# Fitting a minibinder to a strand-and-loop surface of NsrR

The binder covers a patch of the HTH-type transcriptional repressor NsrR, from Eubacteriales, where short strands and loops run between helices. The patch offers exposed backbone, small and branched hydrophobic side chains, a tyrosine and a scattering of charges.

The target sequence: MLITKEADYAIRIMRSLKDKEKHTVKDICQAEEVPESFAYKIIGKLQRAGYIIVERGVAGGCRLAVELKALTLYDVVTAVDEEPMITPCMSQSCSRNTGGDACRVHAELRKVQKVLVDALKSTTLYDLF

The starting design, a 94-residue minibinder: GESFVELFKTDEGRFFQGDLRILARLRGEEEKKKKLKTPEEAAAYFANLIREGQFEPLLKLAKKFFTKEAARLFKRNARKFAKAYEKHLKELDQ

Computed backbone of the complex, before any changes:
């Protein structure tokens, strides 16, 4: 699937932080309908990518580390998942068979893959949220 | 210890490495972003920025694109690591 459940939740978490205020994990999960069991894992990935600051303790919570004008859907998806690929064989070279249908299909799928990636990069999270 | 590269192996160093990956992307250096996966690569990238006179431009970029609190933390860490690099260079000259 192009957008996984984990990526969808990550986008929701980033959206909940658009006011740049500190929010607890519990409040984020309630506001965005994200299961807490997924939230902690995803927050860790977003933190390692550098997109959020996580503070522990009584006054703890999550807030943005990067301005939303510098981020796209592509950034969030790739922080929590692998590169979105149309097909598993996109990284494999085409056969050298002349006139091979597989080689032409690969070339067409590479075009579609580029459109997918370009689309995910086309709008900032600032404009989207 | 030995000192400059070892800073990148700490929790602070791993977070700083993540910040460097973001800034490399924002500088249009996508290929270097892909190579910033280990503490050694992050140390090498940062050392090269210092050698090329890119330390202050890097701080400006962080101020522009990181939130105020994240930019402050980045600046503090960047200066700490730059001092460690200067000390490393002095030790090599001995």
């Amino acid at each position: 699937m192009l957008i996984t459940k984990e990526a969808d939740y990550a986008i929701r978490i980033m959206r909940s932080l658009k006011d740049k205020e500190k929010h607890t994990v519990k409040d984020i999960c309630q506001a965005e309908e994200v299961p807490e069991s997924f939230a902690y894992k995803i927050i860790g990935k977003l933190q390692r990518a550098g997109y959020i600051i996580v503070e522990r303790g009584v006054a703890g919570g999550c807030r943005l580390a990067v301005e939303l004008k510098a981020l796209t859907l592509y950034d969030v998806v790739t922080a929590v998942d692998e590169e979105p690929m149309i097909t598993p064989c996109m990284s494999q070279s085409c056969s050298r068979n002349t006139g091979g249908d597989a080689c032409r299909v690969h070339a067409e799928l590479r075009k579609v893959q580029k459109v997918l990636v370009d689309a995910l990069k086309s709008t900032t999270l600032y404009d989207l949220f | 210890g030995e000192s400059f590269v070892e800073l990148f192996k700490t929790d602070e160093g791993r977070f700083f490495q993540g910040d460097l990956r973001i800034l490399a992307r924002l500088r249009g250096e996508e290929e270097k972003k892909k190579k910033l996966k280990t503490p050694e690569e992050a140390a090498a990238y940062f050392a090269n920025l210092i050698r090329e006179g890119q330390f202050e431009p890097l701080l400006k970029l962080a101020k522009k694109f990181f939130t105020k609190e994240a930019a402050r933390l980045f600046k503090r860490n960047a200066r700490k690591f730059a001092k460690a690099y200067e000390k490393h260079l002095k030790e090599l000259d001995q």

Every structure and every verdict on binding here comes from computation, with nothing measured experimentally.

In the starting model, binder Thr67 sits in the loop between helices 5 and 6, hydrogen bonding to the backbone of target Leu64 and Ala65 and resting against them and Val66. Binder Phe65 and Phe66 extend this seam. From helix 2, binder Ile22 covers target Ala49, Gly50 and Tyr51, while binder Arg25 forms a salt bridge with target Asp75.

Each round applies script-chosen substitutions to the template, meaning the best design so far. All substitutions are in the binder, and residues are the binder's unless marked as the target's.

## Round 1: Thr67 to Trp, Glu69 to Ala

This pair brings a large predicted loss, and the model cannot place the binder reliably. Tryptophan probably crowds the target backbone that Thr67 fits against, while alanine cannot keep Glu69's salt bridge to target Arg63. Either could be responsible.

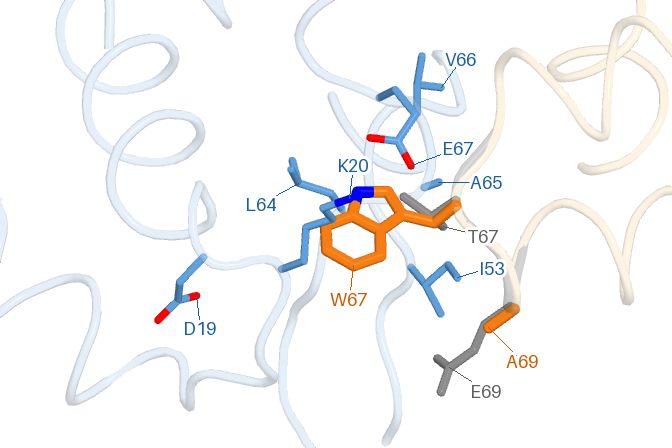
Thr67 to Trp and Glu69 to Ala overlaid on the earlier pose, with old side chains gray, new ones orange, and target residues, including Leu64, Ala65 and Val66, blue. Throughout, dashed lines are the polar contacts of just the one model drawn; the text goes by what most predictions agree on, which may be fewer bonds.

## Round 2: Phe15 to Glu, Phe65 to Glu, Ala70 to Leu

Computed binding goes down sharply, leaving no dependable complex. In the template, Phe65 lies against target Ala70, the binder's own Ala70 meets target Ala65, and Phe15 has no regular partner. Adding charge to one nonpolar contact and bulk to the other plausibly spoils the fit.

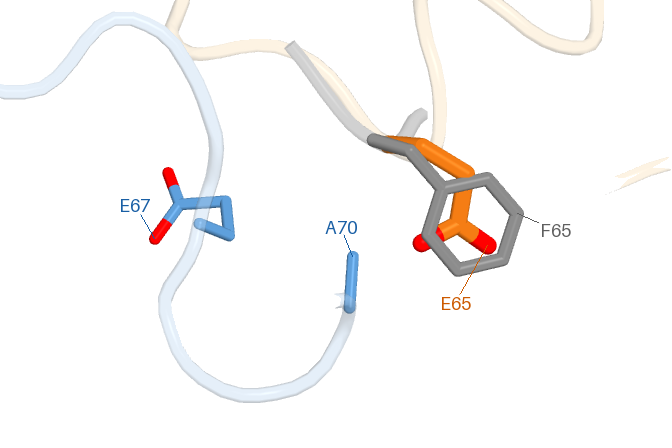
Phe65 to Glu beside target Glu67 and Ala70.

## Round 3: Phe66 to His, Thr67 to Ile, Glu69 to Ala

The variant is far less likely to bind, by the model, and its position is uncertain. Isoleucine is branched like threonine but has no hydroxyl to offer the target backbone. Phe66's contact with target Val66 and Glu69's salt bridge are also at stake, so the hydroxyl's role is not isolated.

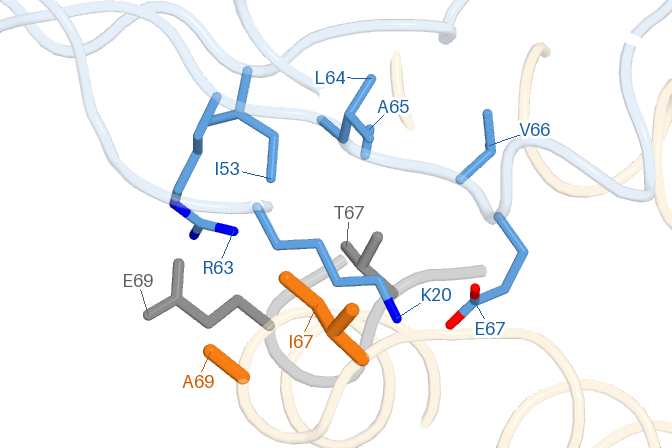
Thr67 to Ile and Glu69 to Ala along target Arg63 through Glu67.

## Round 4: Arg21 to Lys, Ile22 to Pro, Glu69 to Arg

Together these are predicted to diminish binding greatly, and no clear docking emerges. Arg21 only grazes target Arg48, making the others likelier causes. Proline may distort helix 2 where it meets target Tyr51, and arginine at position 69 would face the like charge of target Arg63.

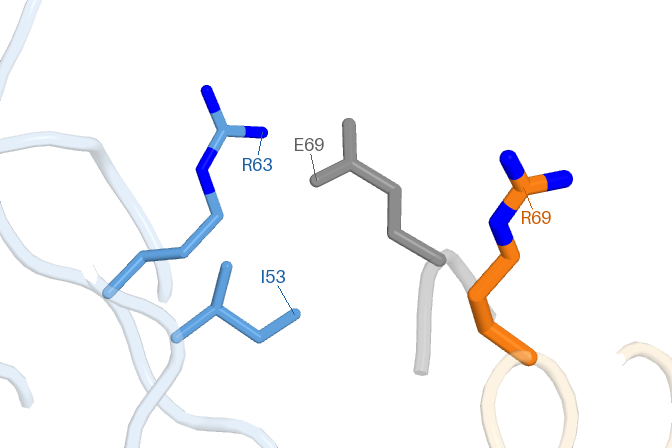
Glu69 to Arg, overlaid on the earlier pose near target Ile53 and Arg63.

## Round 5: Gly18 to Glu, Phe66 to Met, Thr67 to Asn

The predicted loss is large, with the binder's placement unresolved. Gly18 has no stable contact, whereas both loop residues touch target Val66. Asparagine can hydrogen bond, but may lack the shape to do so while packing as threonine does.

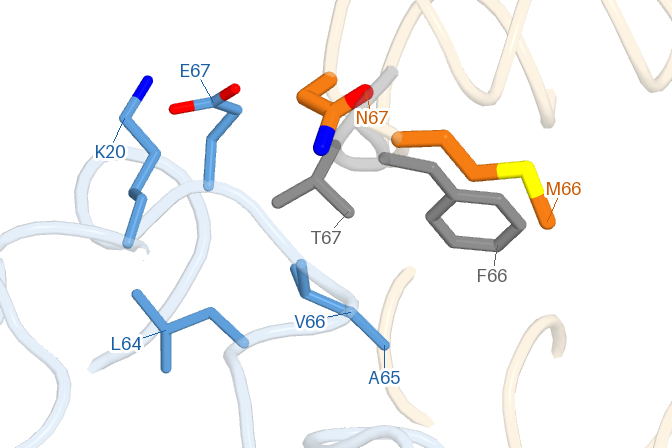
Thr67 to Asn and Phe66 to Met, overlaid on the earlier pose along target Leu64 through Glu67.

## Round 6: Phe65 to Leu, Phe66 to Arg, Thr67 to Leu

Computed binding falls steeply, and no trustworthy arrangement remains. The whole seam changes at once: the ring against target Ala70 goes, a charge arrives beside target Val66, and position 67 loses its hydroxyl.

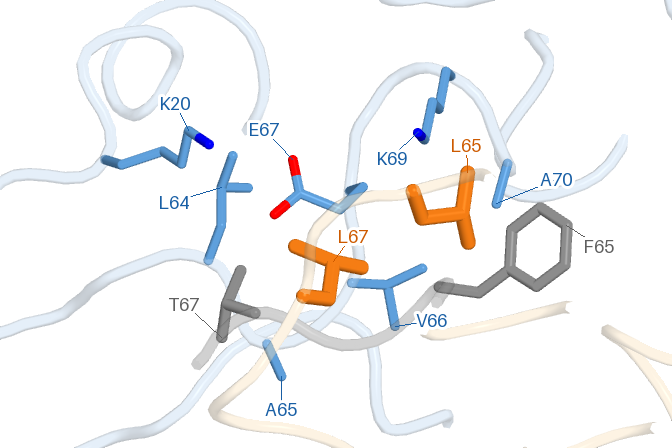
Thr67 to Leu and Phe65 to Leu, overlaid on the earlier pose by target Ala65, Val66 and Ala70.

## Round 7: Arg21 to Ile, Ala70 to Trp

By the model, this binder is much less likely to bind and has no settled position. Binder Ala70 sits against target Ala65, probably leaving too little room for an indole, though losing Arg21's glancing contact with target Arg48 may contribute.

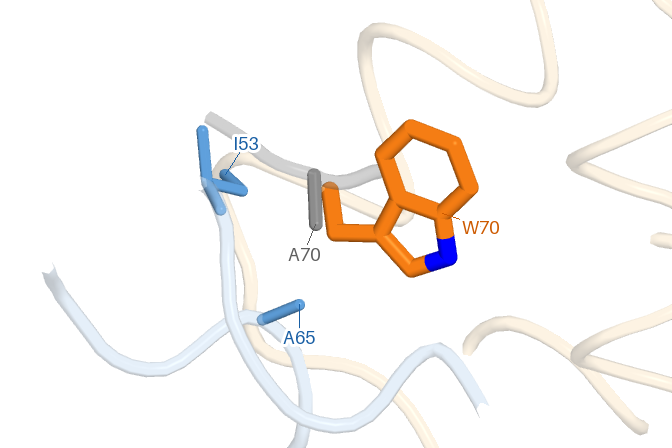
Ala70 to Trp, overlaid on the earlier pose near target Ile53 and Ala65.

## Round 8: Gly18 to Gln, Leu26 to Lys

These helix 2 substitutions give a large predicted loss and no reliable complex. Leu26 makes a nonpolar contact with target Ala70 that lysine may suit poorly. Alternatively, position 18 may have little space for a side chain.

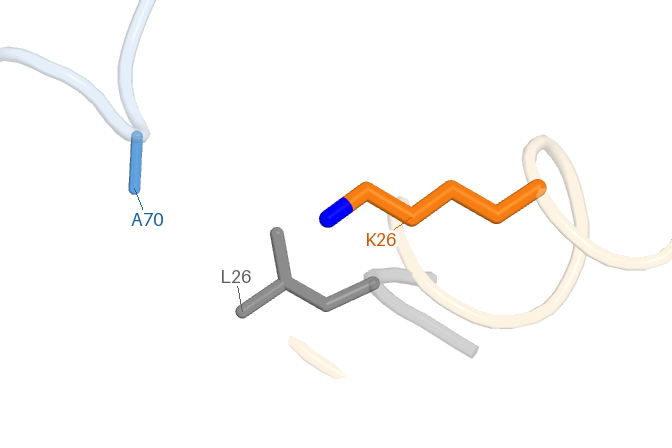
Leu26 to Lys, overlaid on the earlier pose beside target Ala70.

## Round 9: Phe66 to Arg, Thr67 to Asn, Ala70 to Trp

Computed binding goes far down, and the docking becomes uncertain. The original residues all fit against target Leu64 through Val66, a stretch that seems ill suited to added charge and bulk.

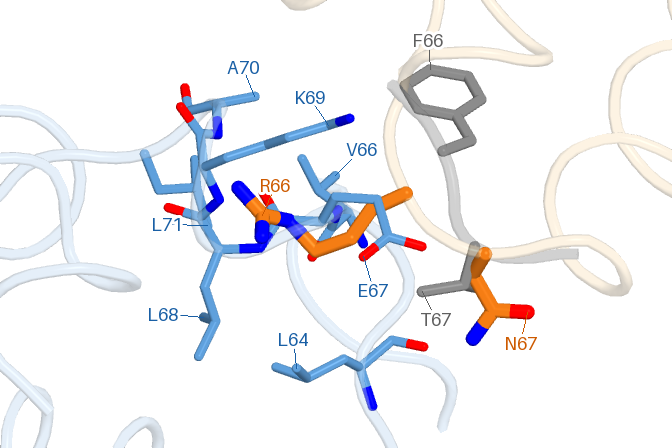
Thr67 to Asn and Phe66 to Arg, overlaid on the earlier pose near target Leu64, Val66 and Glu67.

## Round 10: Asp19 to Gln, Thr67 to Trp, Ala70 to Tyr

The combination is predicted to diminish binding severely, with no convincing placement. Asp19 has no regular contact, but Thr67 and Ala70 both meet target Ala65, where large rings would probably hold the chains apart. The starting design is still the template.

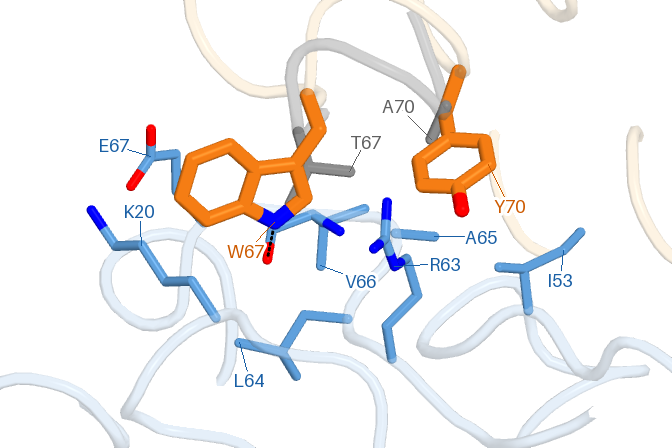
Thr67 to Trp and Ala70 to Tyr near target Ile53, Leu64 and Ala65.

## Round 11: Glu69 to Gln, Arg79 to Lys

This pair brings a predicted gain and becomes the template. Glu69 pairs with target Arg63 but also lies near the negative target Glu55. Neutral glutamine gives up the salt bridge, hydrogen bonds to that glutamate and leans on target Ile53. Phe65 also picks up target Lys69. The exchange at position 69 may explain the gain, although Lys79, away from the interface like the arginine before it, is not tested separately.

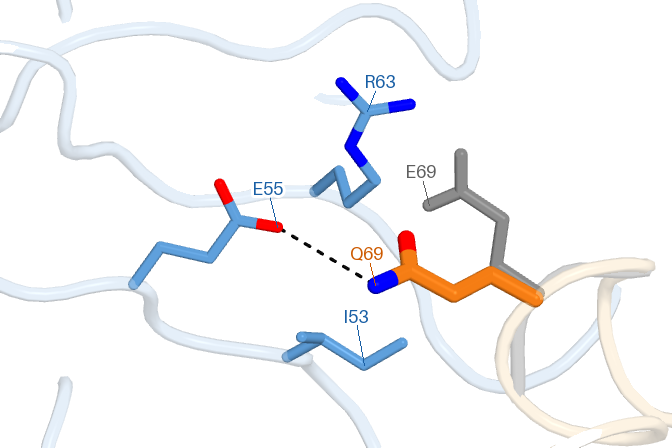
Glu69 to Gln among target Ile53, Glu55 and Arg63.

## Round 12: Asp11 to Glu, Glu40 to Arg, Gln69 to Glu

Computed binding goes down. The restored glutamate still touches target Ile53, but loses the hydrogen bond to target Glu55 without recovering the salt bridge, which may be the cost here. Positions 11 and 40 make no lasting contact before or after.

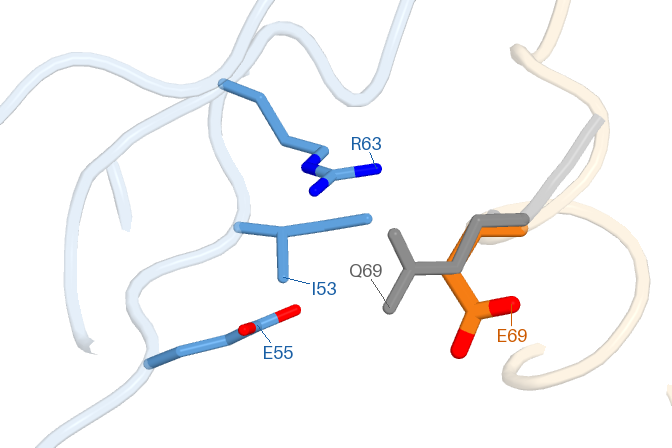
Gln69 to Glu with target Ile53, Glu55 and Arg63.

## Round 13: Arg27 to Ala, Leu49 to Val, Gln69 to Glu

The result is a predicted loss. Glu69 trades the hydrogen bond to target Glu55 for a salt bridge to target Arg63. Elsewhere, Arg25 loses its hydrogen bond to the backbone of target Ala70, and Phe65 leaves target Lys69. Positions 27 and 49 do not engage the target, but might alter how the binder sits.

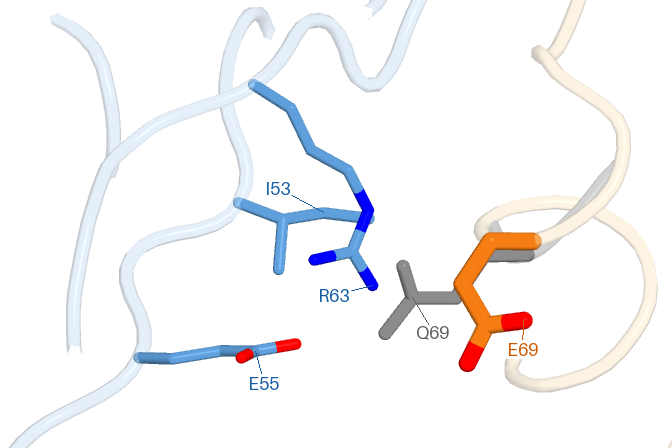
Gln69 to Glu facing target Ile53, Glu55 and Arg63.

## Round 14: Ala42 to Gly, Ala44 to Arg, Phe65 to His

This variant is far less likely to bind, by the model, and cannot be positioned with confidence. The helix 4 positions lie outside the interface. Phe65 rests on target Lys69 and Ala70, packing that a smaller, more polar ring may not supply.

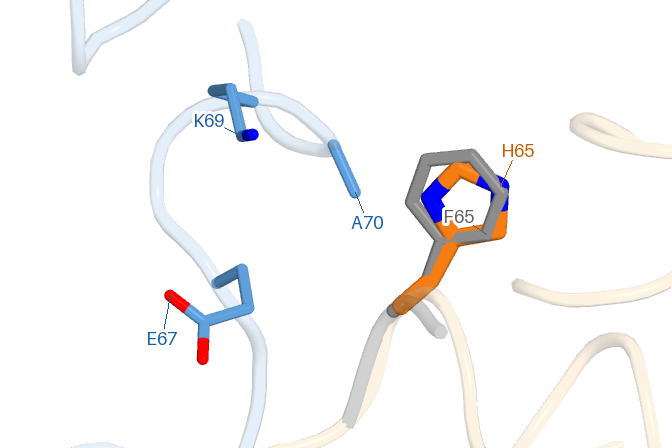
Phe65 to His beside target Glu67, Lys69 and Ala70.

## Round 15: Asp11 to Glu, Phe65 to His

A large predicted loss follows, again without a dependable complex. Asp11 has no regular target partner, and histidine is shared with the previous round, suggesting that this particular template relies on Phe65's packing.

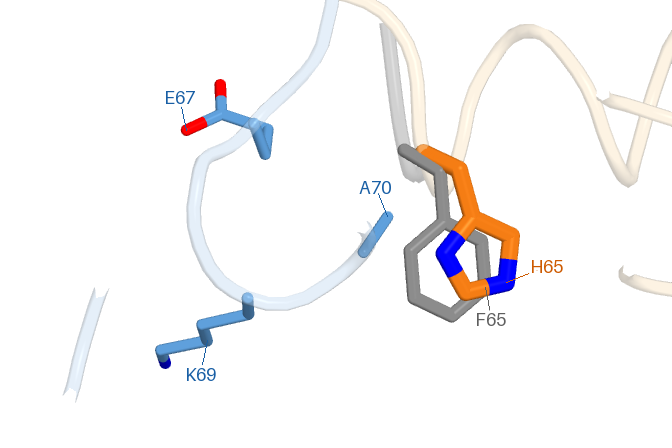
Phe65 to His near target Glu67, Lys69 and Ala70.

## Round 16: Asp19 to Gln, Ala42 to Gly, Gln69 to Glu

These substitutions are predicted to boost binding greatly, and all three enter the template. Gln19 now brushes target Ala49 and Gly50, and Phe15, a helical turn away, settles onto target Gly50 and Ala65. Gly42 stays out of contact. Glu69 keeps target Ile53 and regains target Arg63, despite the nearby charge of target Glu55.

Since Gln69 to Glu also appears in two losses, it is unlikely to explain the gain alone. Removing Asp19's charge may let helix 2 sit closer, but no variant isolates that effect.

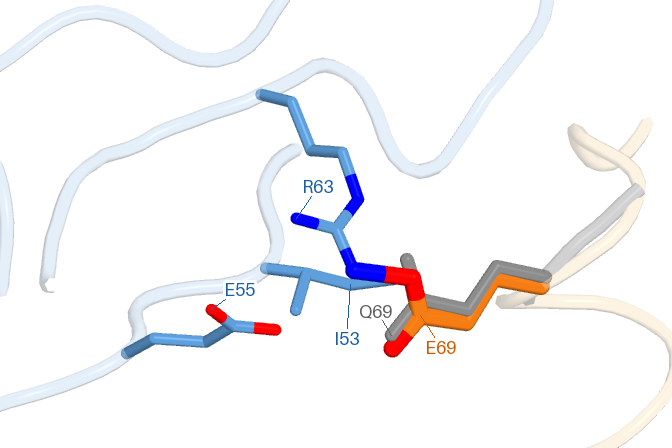
Gln69 to Glu alongside target Ile53, Glu55 and Arg63.

## Round 17: Ile22 to Val, Leu73 to Asp

Computed binding is about level, so the template stays. Valine keeps target Tyr51 and exchanges target Gly50 for Val66. Aspartate gives up Leu73's contact with target Ile53, while Arg25 gains packing against target Asp75. These shifts may be minor or may offset one another.

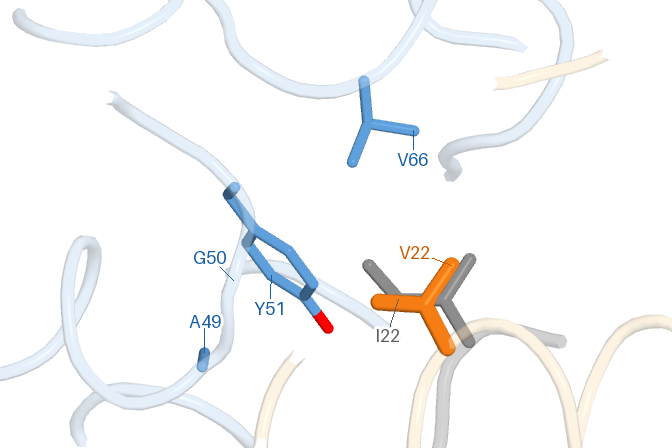
Ile22 to Val among target Ala49, Gly50, Tyr51 and Val66.

## Round 18: Arg14 to Gln, Gln17 to Arg, Phe65 to His

Predicted binding is essentially unchanged, and nothing is carried forward. His65 keeps the main-chain hydrogen bond to target Glu67 but loses the packing against target Lys69 and Ala70. Gln14 meets target Arg48 more fully than Arg14 does, and Arg17 now grazes it, perhaps compensating.

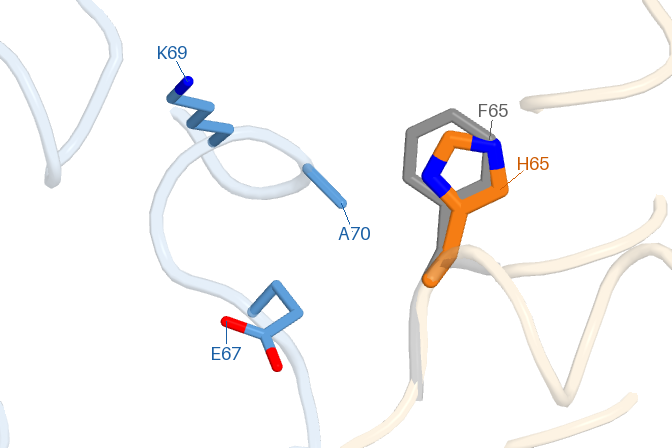
Phe65 to His with target Glu67, Lys69 and Ala70.

## Round 19: Phe65 to His, Lys90 to Asp

The variant is about as likely to bind, by the model, and the template is retained. His65 again keeps the backbone bond and loses the packing, while position 90 stays clear of the target. With no new contact to compensate, this template seems more tolerant of histidine than the previous one, possibly because Phe15 now shares the load.

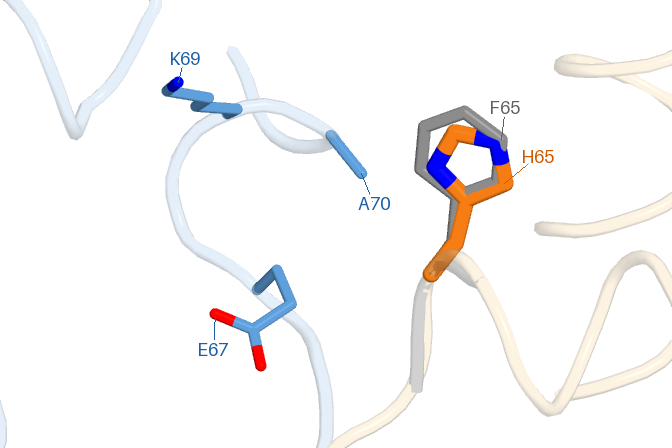
Phe65 to His next to target Glu67, Lys69 and Ala70.

## The resulting design

The best design comes from round 16, a large predicted gain over the start with a confidently modelled interface. It carries Asp19 to Gln, Ala42 to Gly and Arg79 to Lys, with position 69 back at glutamate.

Its sequence: GESFVELFKTDEGRFFQGQLRILARLRGEEEKKKKLKTPEEGAAYFANLIREGQFEPLLKLAKKFFTKEAARLFKRNAKKFAKAYEKHLKELDQ

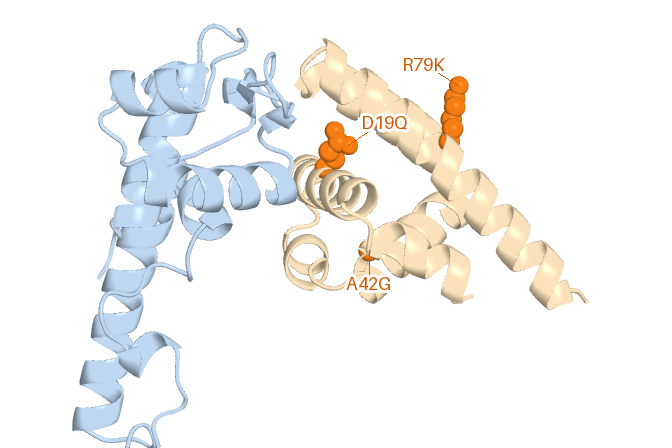
The whole final complex, with the target pale blue, the binder pale orange and side chains that differ from the start as orange spheres.

## What this surface wants from a binder

The predictions favor a close fit along target Leu64 through Glu67. Thr67 supplies a compact side chain that both packs and hydrogen bonds, Phe66 covers target Val66, and a small Ala70 meets target Ala65. Every variant altering any of these shows a large predicted loss, though always with other substitutions present. Position 65 bonds through its backbone, and phenylalanine is the safer side chain there, since histidine is tolerated only in the final template.

On helix 2, the models favor hydrophobic cover, with Phe15 over target Gln47, Gly50 and Ala65, and isoleucine or perhaps valine at position 22 against target Tyr51. Arg25 supplies a positive partner for target Asp75, and a neutral Gln19 accompanies the best fit. Position 69 can use glutamate toward target Arg63 or glutamine toward target Glu55, depending on the rest of the design.

The predictions argue against bulk at positions 67 and 70, charge at the nonpolar contacts of positions 26, 65 and 66, a positive residue facing target Arg63, and proline within helix 2.